A binder for the SsgA family sporulation/cell division regulator from Nocardioidaceae faces a chemically mixed surface. The site spans helices, strands and loops, and its nonpolar side chains lie among serines and arginines. The problem is to cover the former without depriving the latter of water or other polar partners.

The target sequence is: MRLCQGGDSAVPDAWPSLGRGTAPMTPPPLAPAVTADIALHCDDELGRPMAFMATFAYDADDPYAVQVTFHVPSGEVPWVVSRSLLTRGICEPVGDGDIRLRPDVDDEGRAVVRMVFHSPEGRLRVDARVSELLSFLGRTWLTVRPGEEAVDVDGLVASLLPRP

The starting design, a 90-residue minibinder, is: SGRHRRQIAAHVRRLKELMDAQPETDALIYVRPSLTAVIIAQKAGDLDDLADIVEWHLINLRAFDDPSLDDMIETAEKVQAVVEEARAAQ

Co-folded model of the target and the binder:
């Protein structure tokens, strides 16, 4: 199948024109439990294929969320994506706010996820190989099994409340 | 080979049948995406991509340590074995 290309008029260059999908997400602990550098594929403004790297990171302390940092010439662009959304996007079209995912097959016969990220500054259409996403997600599932994302309520309460 | 592809398709079909016969469980909700990826990759035809996806499907299945998944694990192991035979024959 095809890489995502904008159906809208004159979207700026293949590089993300996205601002941050959420507030800056640079948590102080720089040792997340699981990270992977995943090549994302898209088309440039002339329709030519290109690729760039994104870092996917998962920390058991925030078990529902995956940090995705796009490495583009203008710098690093952080986003937060639901782990469950990434998982579901492997097998069905899904969306949540500014993010839409769907499974597809690329021109080389490989399973991919087509991803669209929207921001006020523009949108980014990219593909990631399912094999790379599954490798990353599988490692996160070994860290915190799906359905076991429950926060330690006693520990959370202790960290939020002053002691009597 | 065509023989290998027919064997792979048969085991993937069995794997789907096993999953469809199971009641909805937490394990199935989370392994269903990787099974769907196996089906897509099998039909798309790239054996190296399929091998990677099947390996992660097995890792996912085993991670639940759930005996009700044993038939699915065994069937996925058969898919993996034939895929590796097919890759060696290329």
């Amino acid at each position: 199948m095809r890489l995502c290309q904008g159906g809208d008029s004159a979207v700026p260059d293949a590089w993300p024109s996205l601002g941050r999908g959420t507030a800056p997400m640079t948590p102080p602990p720089l040792a997340p439990a699981v990270t992977a550098d995943i090549a994302l594929h898209c088309d440039d403004e002339l329709g030519r294929p290109m690729a760039f790297m994104a870092t996917f990171a998962y920390d058991a302390d925030d078990p529902y969320a995956v940090q995705v940092t796009f490495h583009v010439p203008s710098g690093e662009v952080p986003w937060v994506v639901s782990r469950s959304l990434l998982t579901r996007g492997i097998c069905e079209p899904v969306g949540d706010g500014d993010i839409r995912l769907r499974p597809d097959v690329d021109d080389e016969g490989r399973a991919v996820v087509r991803m669209v990220f929207h921001s006020p500054e523009g949108r980014l259409r990219v593909d990631a190989r399912v094999s790379e996403l599954l490798s990353f997600l599988g490692r996160t599932w070994l860290t915190v099994r799906p359905g076991e994302e429950a926060v330690d309520v006693d520990g959370l309460v202790a960290s939020l409340l002053p002691r009597p | 080979s065509g023989r290998h592809r027919r064997q792979i398709a048969a085991h993937v079909r069995r794997l789907k049948e096993l999953m469809d016969a199971q009641p909805e469980t937490d394990a199935l909700i989370y392994v269903r995406p990787s099974l769907t990826a196996v089906i897509i990759a099998q039909k798309a035809g790239d054996l190296d991509d399929l091998a990677d996806i099947v390996e992660w499907h097995l890792i996912n299945l085993r991670a639940f340590d759930d005996p009700s998944l044993d038939d699915m694990i065994e069937t996925a192991e058969k898919v993996q074995a034939v895929v590796e035979e097919a890759r060696a024959a290329q």

None of these binders has been made or assayed, so all structures and binding effects are predictions. Each variant is compared with the reference, the best design so far, which is initially the starting design.

Ile40Phe enlarges a residue in the binder's second helix that only grazes target Ile90, Pro103, Val105 and Ala111. The variant is expected to be a weaker binder. The ring rests against Pro103, but contacts elsewhere with target Arg139 and Arg145 are lost, suggesting that its bulk shifts the binder.

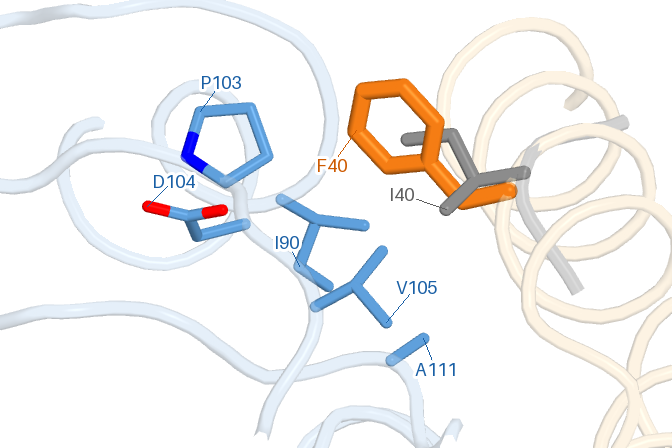
Ile40Phe near target Ile90, Pro103 and Val105, with the old side chain gray, the new one orange and target residues blue. Here and below, any dashes link polar atoms that lie close in one sampled model; the text follows the consensus of the predictions, so the two can differ.

Ile53Val shortens a side chain in the binder's third helix that lies against target Val130 and Ser131. This is predicted to be severely damaging. Valine keeps only the Ser131 contact, so isoleucine's extra carbon probably provides the reach to nonpolar Val130.

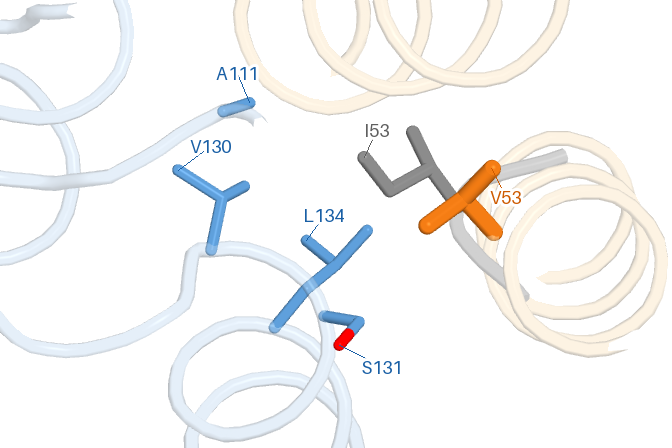
Ile53Val beside target Val130 and Ser131.

Ile40Glu introduces a charge where the binder lightly brushes target Ile90, Pro103, Val105 and Ala111. A much weaker binder is expected. No reliable binding arrangement emerges, plausibly because these nonpolar neighbors cannot compensate a carboxylate for lost water.

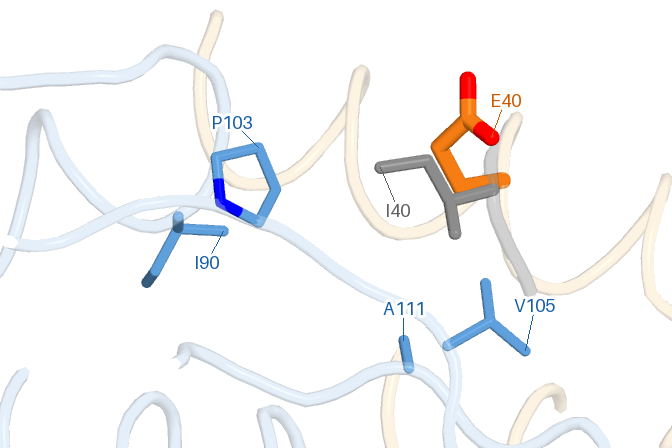
Ile40Glu among target Ile90, Pro103, Val105 and Ala111.

Asn60Val replaces an amide in the binder's third helix that meets target Trp141. The replacement is predicted to be tolerated, with no clear gain, and the reference keeps asparagine. Valine also meets Trp141, so this contact apparently does not require the amide.

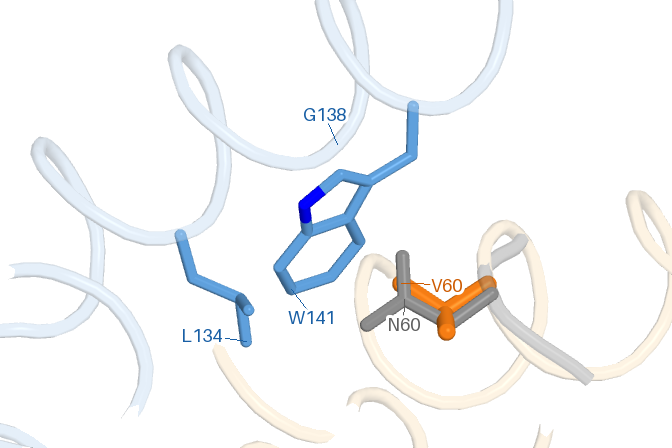
Asn60Val beside target Gly138 and Trp141.

Trp56Gln removes a large ring from the same helix, where it covers target Leu134, Ser135, Gly138 and Arg139. The variant is expected to be a stronger binder and becomes the reference. Glutamine retains the Leu134 and Ser135 contacts, while binder Asp52 gains a salt bridge to target Arg129 and the backbone of binder Ala63 hydrogen-bonds to target Arg145. A smaller side chain may let the helix settle more favorably.

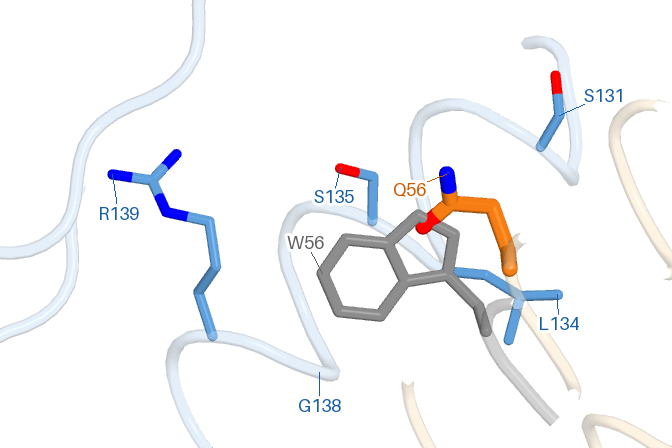
Trp56Gln with target Leu134, Ser135, Gly138 and Arg139.

Tyr30Pro alters a residue of the binder's second helix that touches target Thr87, Trp141 and Pro146. Predicted to be advantageous, it is carried forward. Proline keeps the Trp141 and Pro146 contacts, and binder Ile29 now reaches Pro146 too, although the backbone hydrogen bonds to target Arg145 disappear. Proline often disrupts helices, but here its compact ring may allow a closer approach to the target loop.

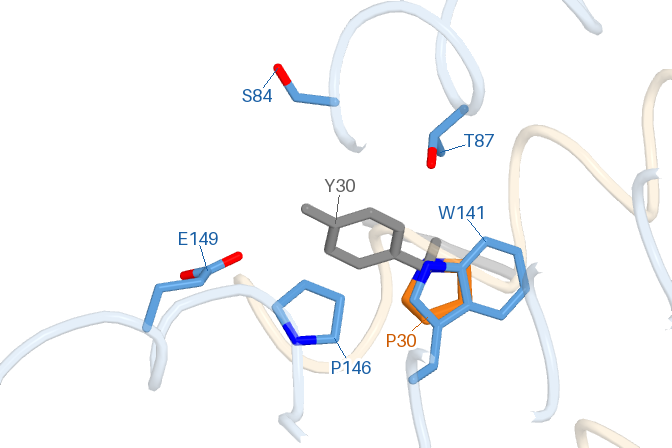
Tyr30Pro near target Thr87, Trp141 and Pro146.

Ile53Tyr puts an aromatic ring at the binder's contact with target Val130 and Ser131. The variant is expected to bind far more weakly, and it cannot be placed on the target with confidence. Together with the valine result, this suggests a space closely matched to isoleucine.

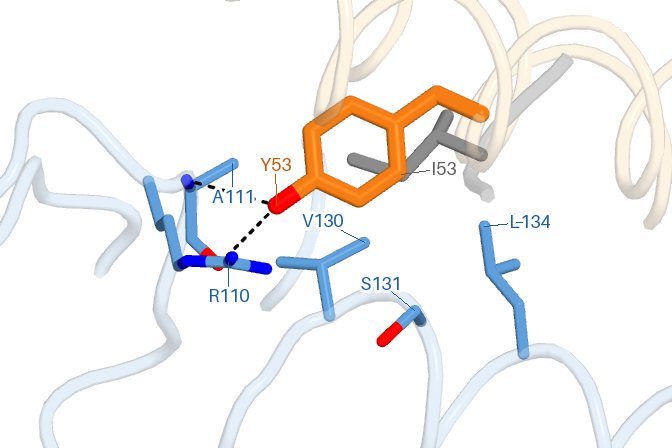
Ile53Tyr with target Val130, Ser131 and Leu134.

Phe64Asp exchanges a ring in the binder's third helix, lying against target Arg145, for a short acid. The predicted effect is highly damaging. Although aspartate could in principle pair with arginine, no dependable complex is obtained; the ring's broad surface may matter more than complementary charge.

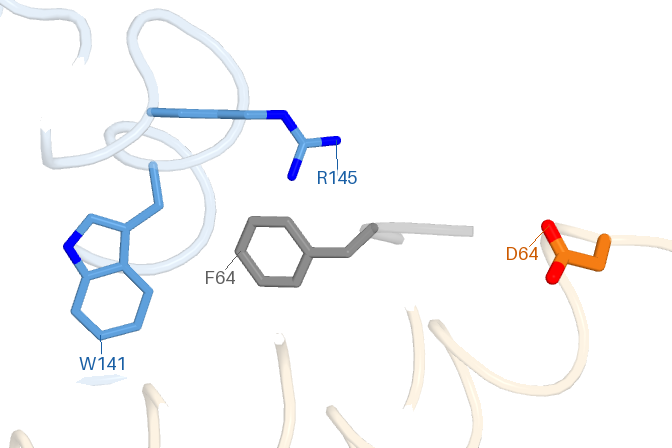
Phe64Asp, overlaid on the reference pose, near target Trp141 and Arg145.

Asp46Tyr changes a binder loop residue that leans on target Arg110. This variant is expected to be a much weaker binder. Its position on the target is uncertain, but a small acid plausibly suits the arginine's surroundings better than a bulky neutral ring.

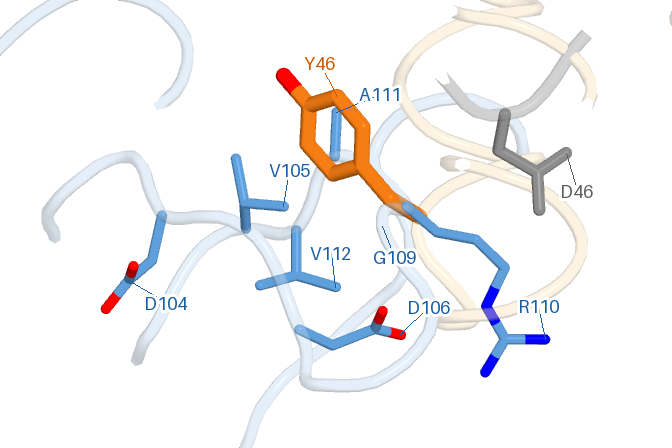
Asp46Tyr, overlaid on the reference pose, near target Gly109, Arg110 and Ala111.

Ala44Ile adds branched bulk where the binder's second helix meets target Val105 and Gly109. The replacement is predicted to be damaging. Isoleucine additionally reaches target Ala111, but binder Pro33 parts from target Ile90, as though the larger group levers the helix away.

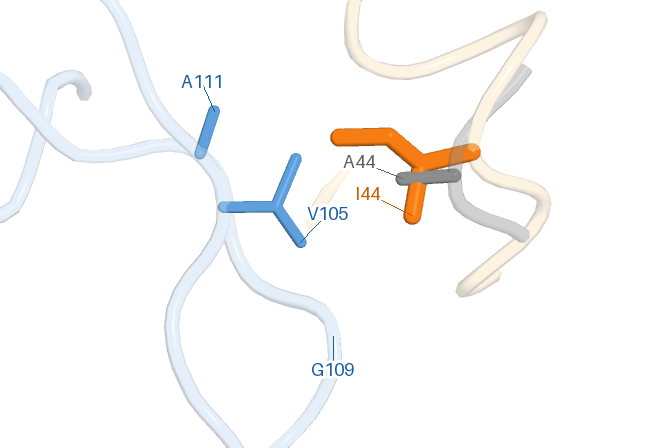
Ala44Ile against target Val105, Gly109 and Ala111.

Ala44Gln places a long polar side chain at the same contact with target Val105 and Gly109. Much weaker binding is expected. Glutamine touches only Val105, and binder Ile53 loses target Val130. Both replacements of this alanine point to limited room, with polarity perhaps an added cost.

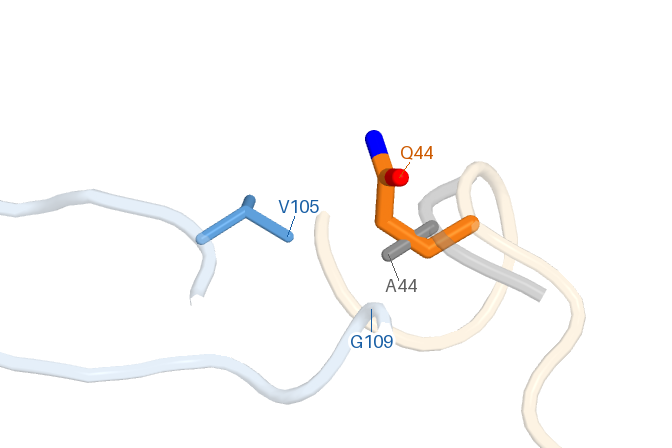
Ala44Gln beside target Val105 and Gly109.

Phe64Arg substitutes a positive charge for the binder ring that contacts target Arg145. It is predicted to be strongly damaging, and no convincing bound arrangement results. Repulsion may contribute, but since both charges fare badly, loss of the nonpolar ring is the simpler explanation.

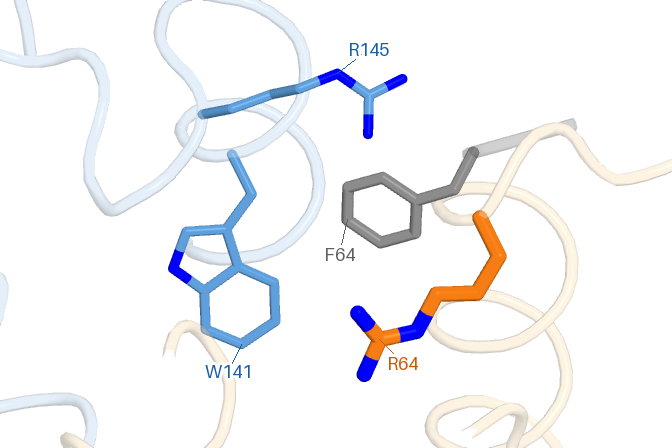
Phe64Arg, overlaid on the reference pose, near target Trp141 and Arg145.

Ser34Asp adds an acid to the binder's second helix, where serine touches target Leu134. A far weaker binder is expected. The contact persists, so the contacts alone do not explain the result; holding a charge against leucine may be the penalty.

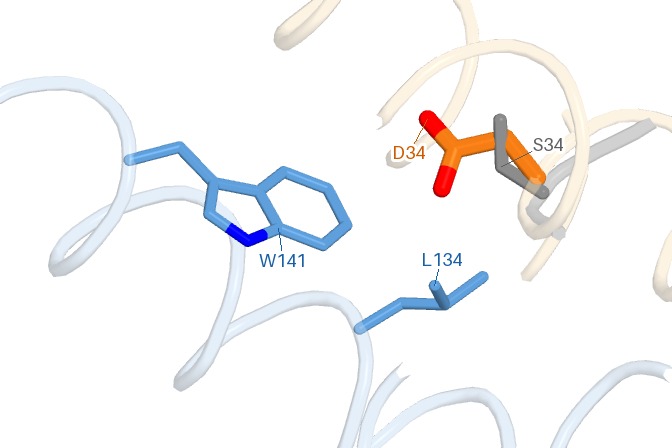
Ser34Asp near target Leu134 and Trp141.

Pro33Thr changes the neighboring binder residue, which sits against target Thr87, Ile90 and Cys91. The replacement is predicted to be advantageous and joins the reference. Threonine keeps these partners and adds target Trp141, while binder Asp46 meets target Gly109 and forms a hydrogen bond between their backbones. Binder Asp52 loses its salt bridge, and binder Ala63 its contact with target Leu142. Removing proline may relax the helix into a better overall fit.

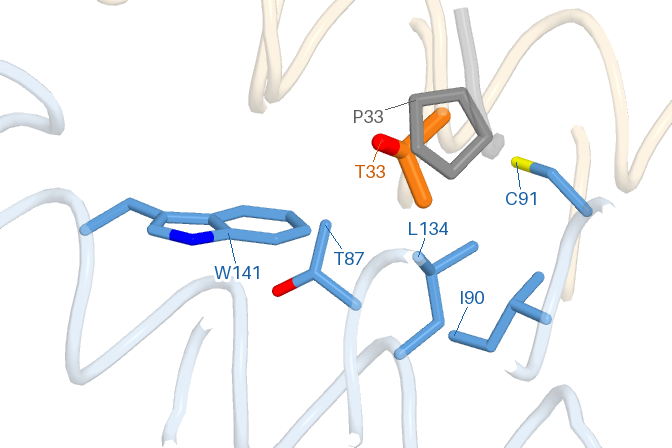
Pro33Thr among target Thr87, Ile90, Cys91 and Trp141.

Gln56His brings a small ring to the binder's contact with target Leu134 and Ser135. It is predicted to be tolerated without clear benefit, so glutamine stays. Histidine touches the same residues, suggesting that either medium-sized polar group fits.

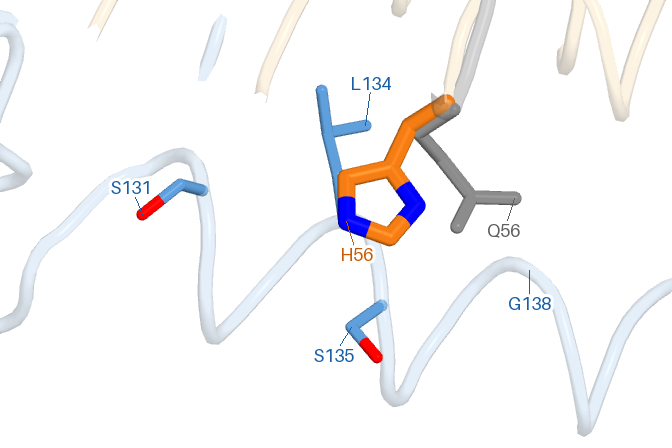
Gln56His beside target Leu134 and Ser135.

The best design is Tyr30Pro/Pro33Thr/Trp56Gln. Its interface is modelled with confidence, and it is expected to be a much stronger binder than the starting design.

Its sequence is: SGRHRRQIAAHVRRLKELMDAQPETDALIPVRTSLTAVIIAQKAGDLDDLADIVEQHLINLRAFDDPSLDDMIETAEKVQAVVEEARAAQ

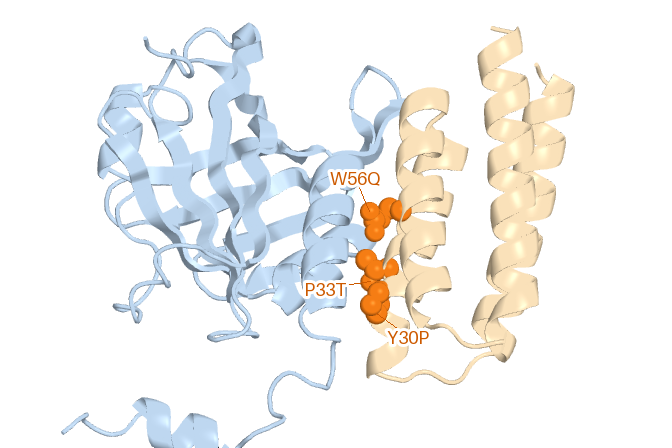
The final complex, with the target pale blue, the binder pale orange and the Tyr30Pro/Pro33Thr/Trp56Gln side chains as orange spheres.

For this target, the predictions favor two binder helices bearing closely fitted side chains. On the second helix, they favor compact Pro30 against target Trp141 and Pro146, Thr33 against target Thr87, Ile90, Cys91 and Trp141, uncharged Ser34 against target Leu134, and small Ala44 against target Val105 and Gly109. On the third, they favor Ile53 against target Val130 and Ser131, glutamine or histidine at position 56, and asparagine or valine at 60. Binder Ile40 and Phe64 are best retained, although neither is prominent in the final interface.

Binder Asp46 and Asp49 supply acidic partners for target Arg110. Asp49, which is never varied, also forms a salt bridge with target Arg129 and a hydrogen bond to the backbone of target Ala111. In the binder, the predictions disfavor acids at 34 and 40, either charge at 64, added bulk at 40, 44 and 46, and shrinking or enlarging Ile53.